Interviewer: Which surface of the target does this binder cover?

Designer: A patch of loops and neighbouring helices on a DUF3888 domain-containing protein from the Bacillus cereus group, where hydrophobic side chains mix with polar ones. The binder is a nanobody. Every structure and binding outcome here comes from computation, not experiment.

Interviewer: The target sequence is: MIRYLPFILESTDNKLFMCERITDIKRLGGNNRQHELTIEVVTFEQAHSPPYNLIRITLTDPPPEEIKVTNVKRKENLSIQQLNKHCRK

The starting nanobody is: QVQLVESGGGLVQPRGSLRLSCAASGFTIDDYWMSWYRQAPGKEREMVSTINYNGYLINYSDSVKGRFTISRDNAKNTVYLHMNSLKPEDTAVYYCNAWWPGFNPWGQGTQVTVSS

This is the structural model for those sequences.
Amino acid sequence: MIRYLPFILESTDNKLFMCERITDIKRLGGNNRQHELTIEVVTFEQAHSPPYNLIRITLTDPPPEEIKVTNVKRKENLSIQQLNKHCRK
Amino acid sequence: QVQLVESGGGLVQPRGSLRLSCAASGFTIDDYWMSWYRQAPGKEREMVSTINYNGYLINYSDSVKGRFTISRDNAKNTVYLHMNSLKPEDTAVYYCNAWWPGFNPWGQGTQVTVSS
């Protein structure tokens, strides 16, 4: 996850987040061993305050080329029940 | 029984230093955000610093940035707040907090007083 931290911070406007995970990895076509990754995080405000927003980040990681964020989707205002279910350990 | 116990508060001169400790019992801090908050008389409780379960995300309020350092020692089940360059406006009760959705225990607080 550390490799993707700068892109997560950029995509979340440097908000605090939790429950980070890679939810999908796809090999892209072609000869460059490129991958598309989907990362999910749940953002929150200072003092662990709501709103709790689910942020889904899609990026390409084509070494040796630069990592690029290609899509960011949001599900805003998770309830505490939705948050607990998503972050279940 | 879940408990957080703060220690290390006291009376200190301006520009002095203190180290606060927060010892957890009844649970392990490994999976939780750990935070320090403070509340001065007549003011609302405010966040001072927070550190995530792996220590790779750390945040400070603007009022303490550069002067205070949060750290955690999961092996000792303890969180620290190193406070340097203390000012009279840092006078408050300091609280330790652990947080995860559905779990939000607080300590009883430790008084820090910075006399002019």
């Amino acid at each position: 996850m550390i490799r993707y931290l700068p892109f997560i911070l950029e995509s979340t406007d440097n908000k605090l987040f939790m429950c980070e995970r890679i939810t999908d990895i796809k090999r892209l076509g072609g000869n460059n061993r490129q991958h598309e990754l989907t990362i999910e995080v749940v953002t929150f405000e200072q003092a662990h305050s709501p709103p709790y927003n689910l942020i889904r980040i899609t990026l390409t990681d084509p070494p040796p080329e630069e990592i690029k964020v290609t899509n960011v989707k949001r599900k805003e205002n998770l309830s505490i029940q939705q948050l607990n279910k998503h972050c279940r350990k | 029984q879940v408990q957080l116990v703060e220690s290390g508060g006291g009376l200190v001169q301006p520009r002095g230093s203190l180290r606060l400790s927060c010892a957890a019992s009844g649970f392990t801090i490994d999976d939780y955000w750990m935070s320090w908050y403070r509340q001065a008389p007549g003011k609302e409780r405010e966040m001072v610093s927070t550190i995530n379960y792996n220590g790779y995300l750390i945040n400070y309020s603007d009022s303490v940035k550069g002067r205070f350092t949060i750290s955690r020692d999961n092996a000792k089940n303890t969180v620290y707040l190193h406070m340097n360059s203390l000012k009279p406006e840092d006078t408050a009760v300091y609280y330790c907090n652990a947080w995860w959705p559905g779990f939000n225990p607080w300590g009883q607080g430790t008084q820090v007083t910075v006399s002019s």

Numbering runs sequentially along each chain, not by an antibody scheme. How do the two meet?

Designer: The binder's CDR1 and CDR3 loops gather around target Phe44 and His48, with CDR3 extending to Met18, Cys19, Leu83 and Cys87. CDR2 covers target Leu5, Phe17 and Glu20, and its Thr50 hydrogen-bonds to target His48. Each trial is compared with the incumbent, the best design so far.

Interviewer: Take serine 35 to aspartate, leucine 57 to alanine and tryptophan 100 to tyrosine. In CDR1, Ser35 grazes target His48; in CDR2, Leu57 rests on target Phe17; in CDR3, Trp100 covers target Cys19 and Cys87. Worth it?

Designer: Probably not; binding is predicted to fall. No reliable arrangement of the complex emerges, so there are no new contacts to read, and the blame cannot be divided among the replacements.

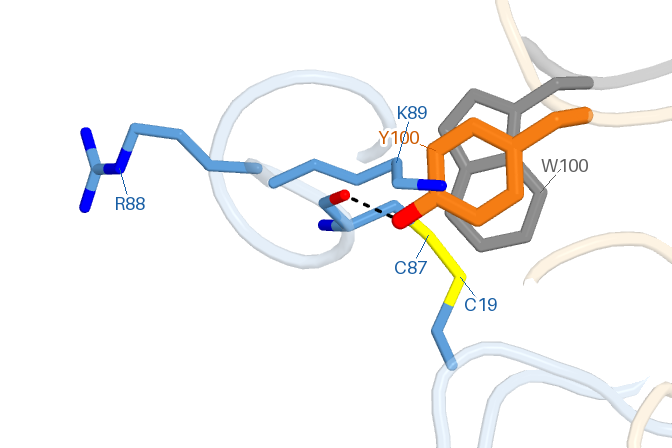
Tryptophan 100 to tyrosine near target Cys19, Cys87, Arg88 and Lys89, with the old side chain gray, the new one orange and target residues blue. Dashes in these pictures mark polar contacts in a single prediction; only those that persist from model to model count as bonds in the text.

Interviewer: Trp99 in CDR3 lies against target Met18, Phe44, His48 and Tyr52. True or false: with tryptophan 99 to phenylalanine, predicted binding falls below the incumbent's.

Designer: False; it is predicted to bind about as well. Phe99 keeps target His48 and Tyr52 but loses Met18 and Phe44, while binder Leu57 picks up target Leu5. A smaller aromatic ring seems sufficient, but without a gain the incumbent stays.

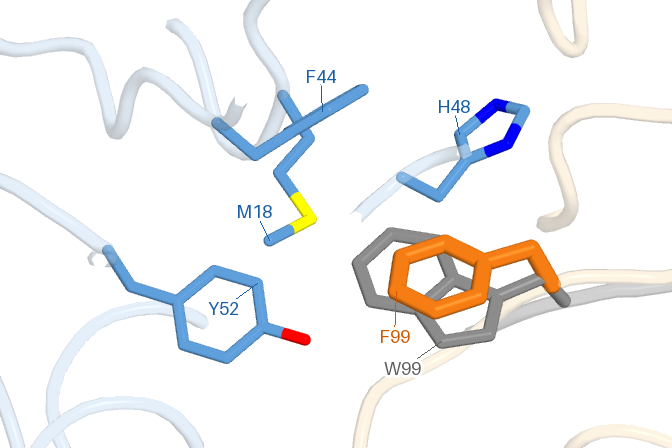
Tryptophan 99 to phenylalanine, with target Met18, Phe44, His48 and Tyr52.

Interviewer: Asp31 in CDR1 just brushes target Lys89, and binder Leu57 meets target Phe17. Is the variant with aspartate 31 to glutamate and leucine 57 to glycine worse than the incumbent?

Designer: Yes, it is predicted to be worse, and its placement is uncertain. Glycine removes a hydrophobic side chain and may loosen CDR2, though the glutamate could also contribute.

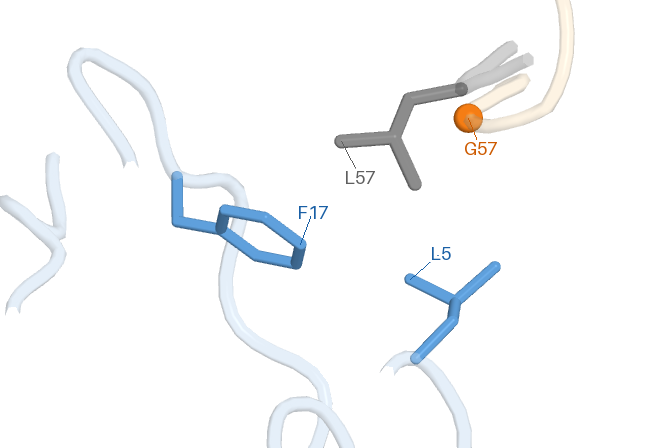
Leucine 57 to glycine, with target Leu5 and Phe17.

Interviewer: Asn97 in CDR3 only skims target His48. Does asparagine 97 to isoleucine weaken or strengthen binding?

Designer: Weakens, in the prediction, leaving no dependable pose. So faint an original contact does not explain that; perhaps the polar asparagine helps shape the base of the loop.

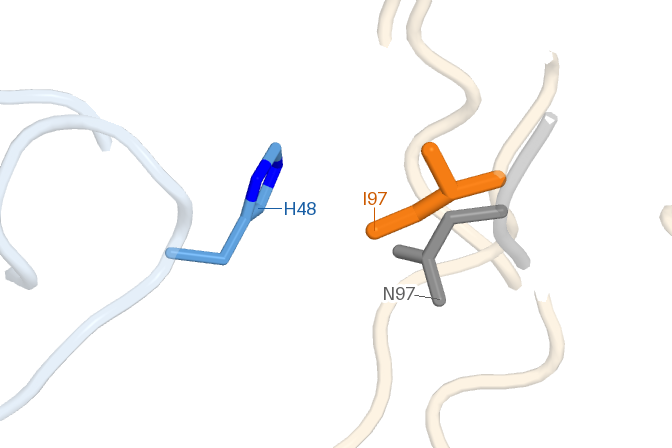
Asparagine 97 to isoleucine, beside target His48.

Interviewer: Consider tryptophan 99 to leucine, where the binder's ring meets target Met18, Phe44, His48 and Tyr52. Is that worthwhile?

Designer: Probably not; a drop in binding is expected, and the binder finds no clear seat. Since phenylalanine is tolerated here, the likely need is a flat aromatic face against the target's rings, which leucine cannot offer despite being hydrophobic.

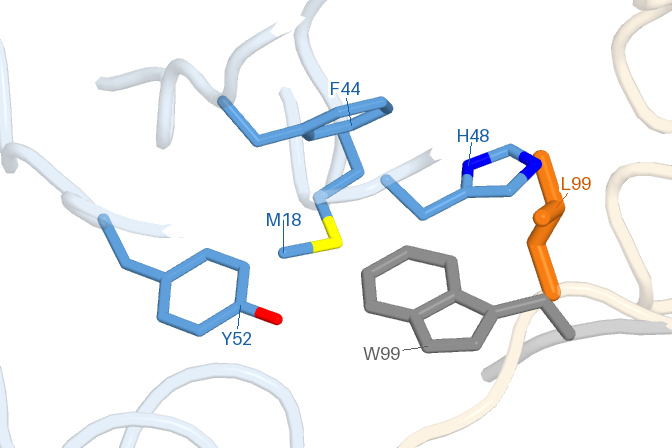
Tryptophan 99 to leucine, laid onto the earlier design's pose, with target Met18, Phe44, His48 and Tyr52.

Interviewer: Now tyrosine 56 to isoleucine with tryptophan 99 to phenylalanine. Tyr56 in CDR2 touches target Leu5 and hydrogen-bonds to Glu20, while binder Trp99 sits in the cluster around target His48. True or false: modelled binding no longer matches the incumbent's.

Designer: True, it is predicted to bind less well, with no trustworthy pose. Phe99 alone is tolerated, so suspicion falls on losing Tyr56, or on shrinking both side chains together.

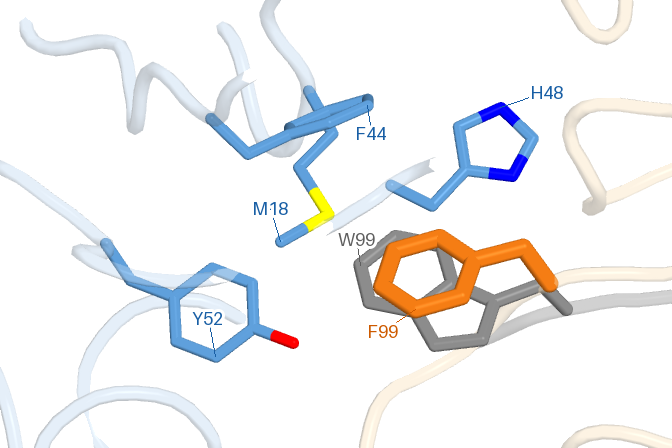
Tryptophan 99 to phenylalanine, among target Met18, Phe44, His48 and Tyr52.

Interviewer: Binder Leu57 leans on target Phe17, and binder Trp100 on target Cys19 and Cys87. Is a variant with leucine 57 to phenylalanine and tryptophan 100 to tyrosine worse?

Designer: Yes, its computed binding is worse. Both replacements offer rings to hydrophobic neighbours, yet the complex is too uncertain to show which one fits poorly.

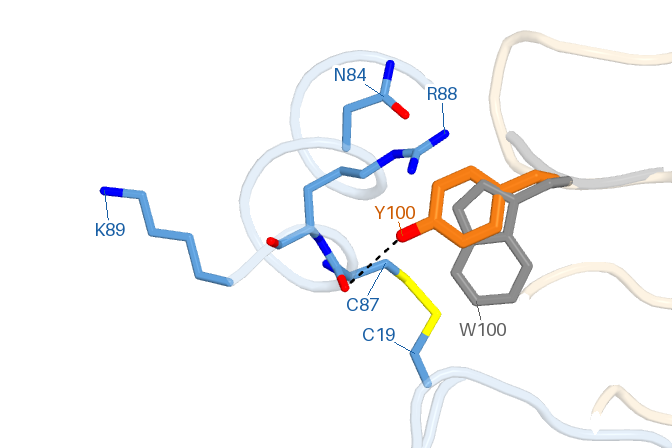
Tryptophan 100 to tyrosine, with target Cys19, Asn84, Cys87, Arg88 and Lys89.

Interviewer: Trp33 in CDR1 contacts target Leu16, Phe44 and His48, sharing the latter two with binder Trp99. Does tryptophan 33 to tyrosine, together with tryptophan 99 to phenylalanine, weaken or strengthen binding?

Designer: It weakens predicted binding, and no settled pose results. Trimming both rings may leave this patch underfilled, or the tyrosine's hydroxyl may be awkward to bury.

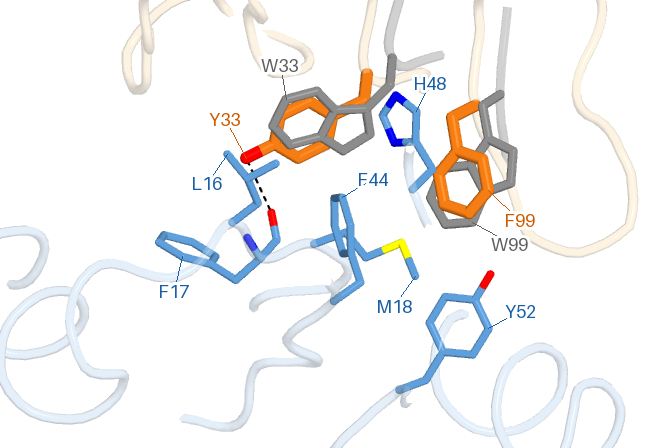
Tryptophan 33 to tyrosine and tryptophan 99 to phenylalanine, with target Leu16, Phe17, Met18, Phe44, His48 and Tyr52.

Interviewer: What about leucine 57 to phenylalanine with glycine 102 to aspartate? Leu57 adjoins target Phe17, while Gly102 in CDR3 has no lasting target contact. Worth making?

Designer: Probably not; binding is predicted to decline, without a credible pose. Both trials containing Phe57 fare worse, which hints at crowding, but neither isolates it.

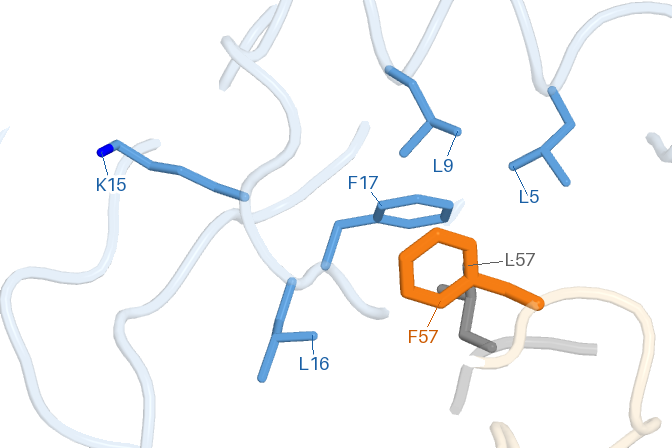
Leucine 57 to phenylalanine, with target Leu5, Leu9, Lys15, Leu16 and Phe17.

Interviewer: Tryptophan 100 to glycine removes the binder's ring from target Cys19 and Cys87. True or false: expected binding drops below the incumbent's.

Designer: True, it is modelled as binding less well, and its position is unresolved. Either the lost packing or glycine's extra backbone freedom could be responsible.

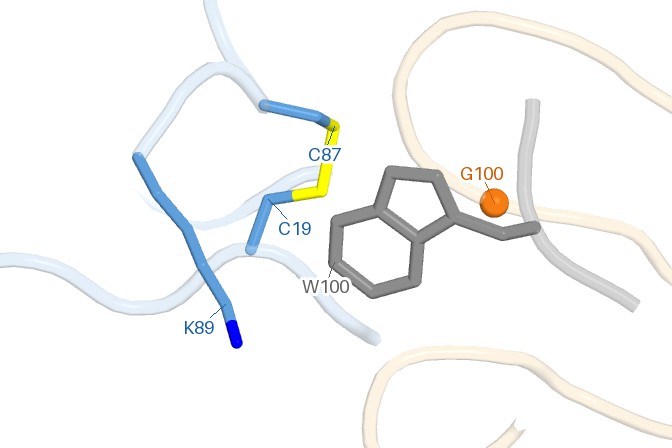
Tryptophan 100 to glycine, with target Cys19, Cys87 and Lys89.

Interviewer: Binder Tyr56 lies against target Leu5 and hydrogen-bonds to Glu20. Is the tyrosine 56 to arginine variant worse than the incumbent?

Designer: Yes, the prediction is worse. Arginine could in principle pair with the glutamate, but no convincing pose supports that. A charged group may suit the hydrophobic surface around target Leu5 poorly.

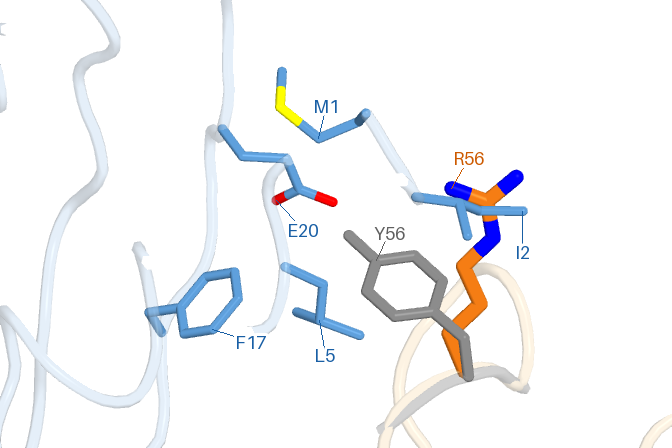
Tyrosine 56 to arginine, with target Met1, Ile2, Leu5, Phe17 and Glu20.

Interviewer: Binder Ser35 scarcely reaches target His48. Does serine 35 to glutamine weaken or strengthen binding?

Designer: Weakens, according to the prediction, with no well-defined complex. Glutamine may be too long for the space beside the histidine.

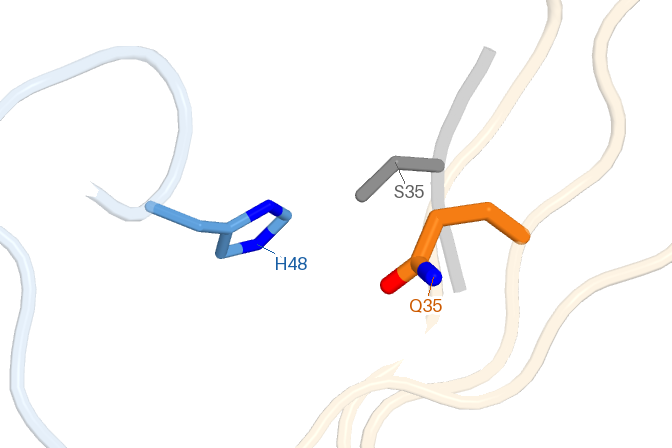
Serine 35 to glutamine, beside target His48.

Interviewer: Suppose tryptophan 100 to lysine, replacing the binder's ring over target Cys19 and Cys87. Worth it?

Designer: Not for binding; little change is expected, so the starting design remains the incumbent. Lys100 makes no persistent contact, binder Tyr53 loses its packing against target Glu20, and binder Trp99 leaves target Phe44. Those losses do not explain the steady outcome, but they suggest the ring is dispensable and glycine's problem is flexibility.

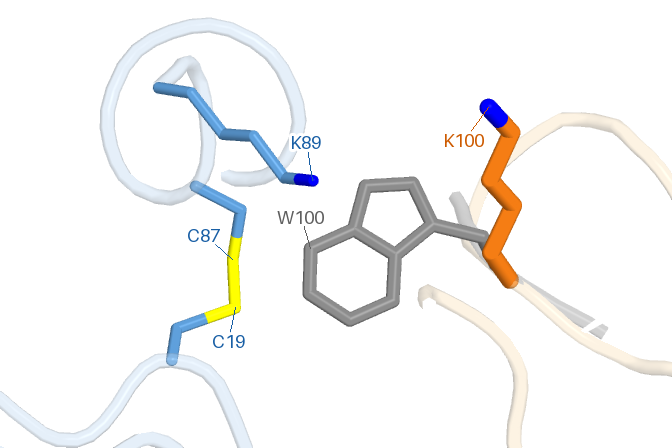
Tryptophan 100 to lysine, with target Cys19, Cys87 and Lys89.

Interviewer: Back to binder Ser35 and its glancing contact with target His48. True or false: with serine 35 to asparagine, predicted binding falls short of the incumbent's.

Designer: False; it is predicted to bind far better and becomes the incumbent. Asn35 both presses against target His48 and hydrogen-bonds to it. Binder Thr50 gives up its own bond to that histidine, and binder Trp99 loses target Phe44. Reach is the likely explanation: serine seems too short, while glutamine carries the same amide one carbon too far.

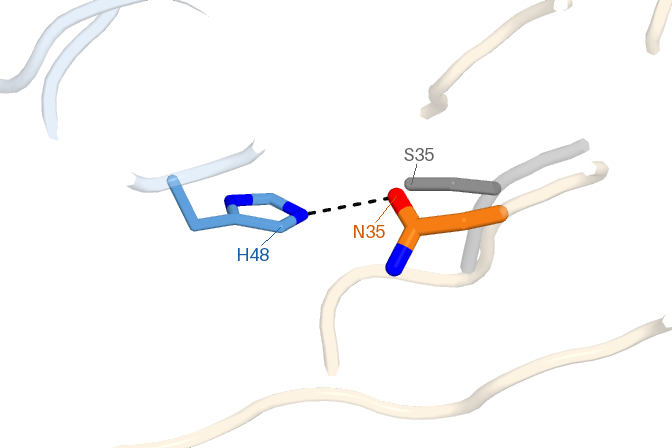
Serine 35 to asparagine, beside target His48.

Interviewer: On that background, take tryptophan 33 to phenylalanine and asparagine 54 to tryptophan. Trp33 touches target Leu16, Phe44 and His48; Asn54 in CDR2 has no regular partner on the target. Is this variant worse?

Designer: No, it is predicted to be better, and both replacements carry forward. Phe33 keeps target Phe44 and His48 and trades Leu16 for Met18. Binder Leu57 gains target Leu16, and binder Trp100 gains target Met18. Trp54 has no consistent contact. The smaller ring at 33 may let its neighbours settle closer, though neither replacement is tested alone.

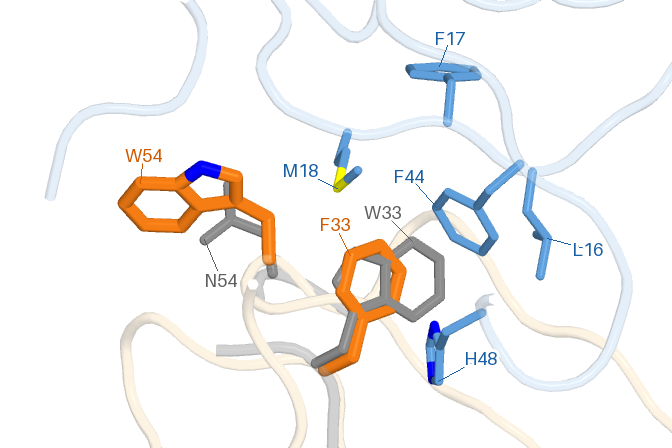
Tryptophan 33 to phenylalanine and asparagine 54 to tryptophan, with target Leu16, Phe17, Met18, Phe44 and His48.

Interviewer: Now tyrosine 56 to isoleucine, asparagine 59 to methionine and tryptophan 100 to phenylalanine. In this incumbent, Tyr56 touches target Leu5 and Phe17 and hydrogen-bonds to Glu20. Asn59 in CDR2 meets target Leu16. Binder Trp100 covers target Met18, Cys19, Cys87 and Lys89, hydrogen-bonding to the Cys87 backbone. Does the set weaken or strengthen binding?

Designer: It strengthens predicted binding, giving a new incumbent. Ile56 rests on target Ile2, Met59 only brushes target Leu16 and Gln46, and Phe100 retains target Cys19, Cys87 and Lys89. Binder Trp54 now lies against target Met1, Phe17 and Glu20. Removing the tyrosine may make room for that tryptophan, which the earlier Ile56 variant lacks, but the gain belongs to the whole set.

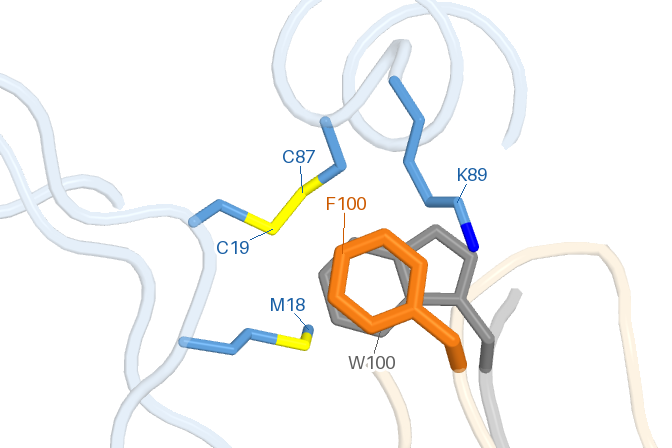
Tryptophan 100 to phenylalanine, with target Met18, Cys19, Cys87 and Lys89.

Interviewer: Consider aspartate 31 to valine, phenylalanine 33 to leucine and tryptophan 54 to tyrosine. Asp31 grazes target Lys89; Phe33 contacts target Met18, Phe44 and His48; Trp54 covers target Met1, Phe17 and Glu20, with a hydrogen bond to the glutamate. Worth it?

Designer: Probably not; binding is predicted to fall sharply, and the incumbent stays. The pose shifts. Val31 has no stable contact, Leu33 loses target Met18, and Tyr54 keeps only target Glu20, through packing and a backbone hydrogen bond. Binder Asn52 gains a bond to target Glu20 and binder Ile56 reaches target Met1, but binder Asn35 stops packing against target His48, and framework residues Tyr37 and Met47 leave target Ala47. The smaller side chains may brace the interface less well, though their effects cannot be separated.

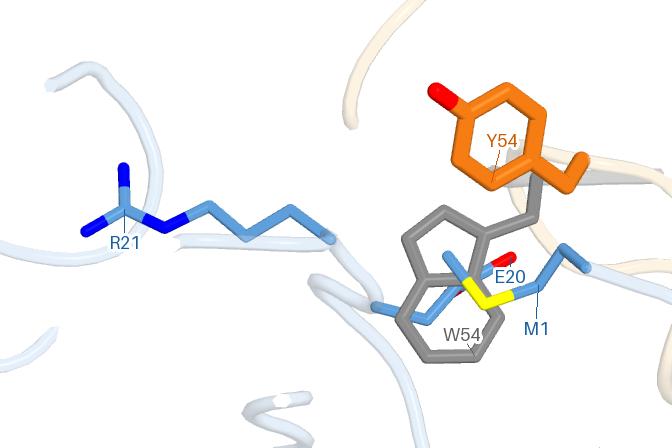
Tryptophan 54 to tyrosine, with the old binder laid onto the new pose, near target Met1, Glu20 and Arg21.

Interviewer: Which design is best overall?

Designer: The one carrying Phe33, Asn35, Trp54, Ile56, Met59 and Phe100. It is predicted to bind far better than the start, with moderate confidence in the modelled interface.

Its sequence is: QVQLVESGGGLVQPRGSLRLSCAASGFTIDDYFMNWYRQAPGKEREMVSTINYWGILIMYSDSVKGRFTISRDNAKNTVYLHMNSLKPEDTAVYYCNAWFPGFNPWGQGTQVTVSS

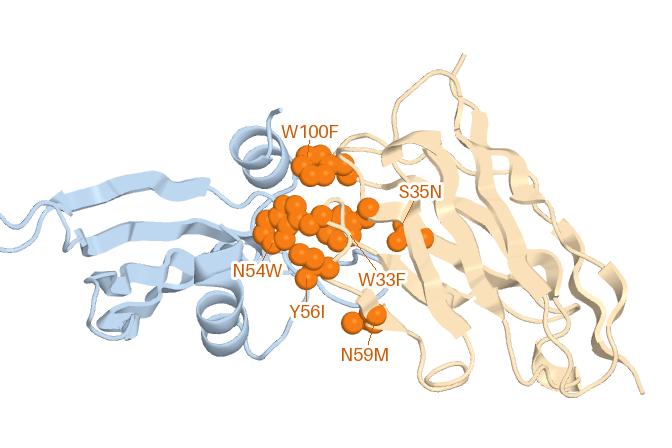
The whole final complex, with the target pale blue, the binder pale orange and side chains that differ from the start as orange spheres.

Interviewer: So what does this target want from a binder?

Designer: The predictions most clearly favor asparagine at binder position 35, hydrogen-bonded to target His48. Around it they favor aromatic rings at 33 and 99, against target Met18 and His48, with framework Tyr37 and Met47 on target Ala47.

In CDR2, the favored combination has Tyr53 and Trp54 hydrogen-bonding to target Glu20, and aliphatic Ile56 and Leu57 covering target Ile2, Leu9 and Phe17. In CDR3, Phe100 and Pro101 cover the area around target Cys87, although position 100 tolerates lysine in the starting design.

The predictions argue against glutamine at 35, arginine at 56, isoleucine at 97, leucine at 99 and glycine at 100. Replacing Leu57, or shrinking Phe33 and Trp54 together, also looks unfavorable, though that evidence comes only from combined replacements.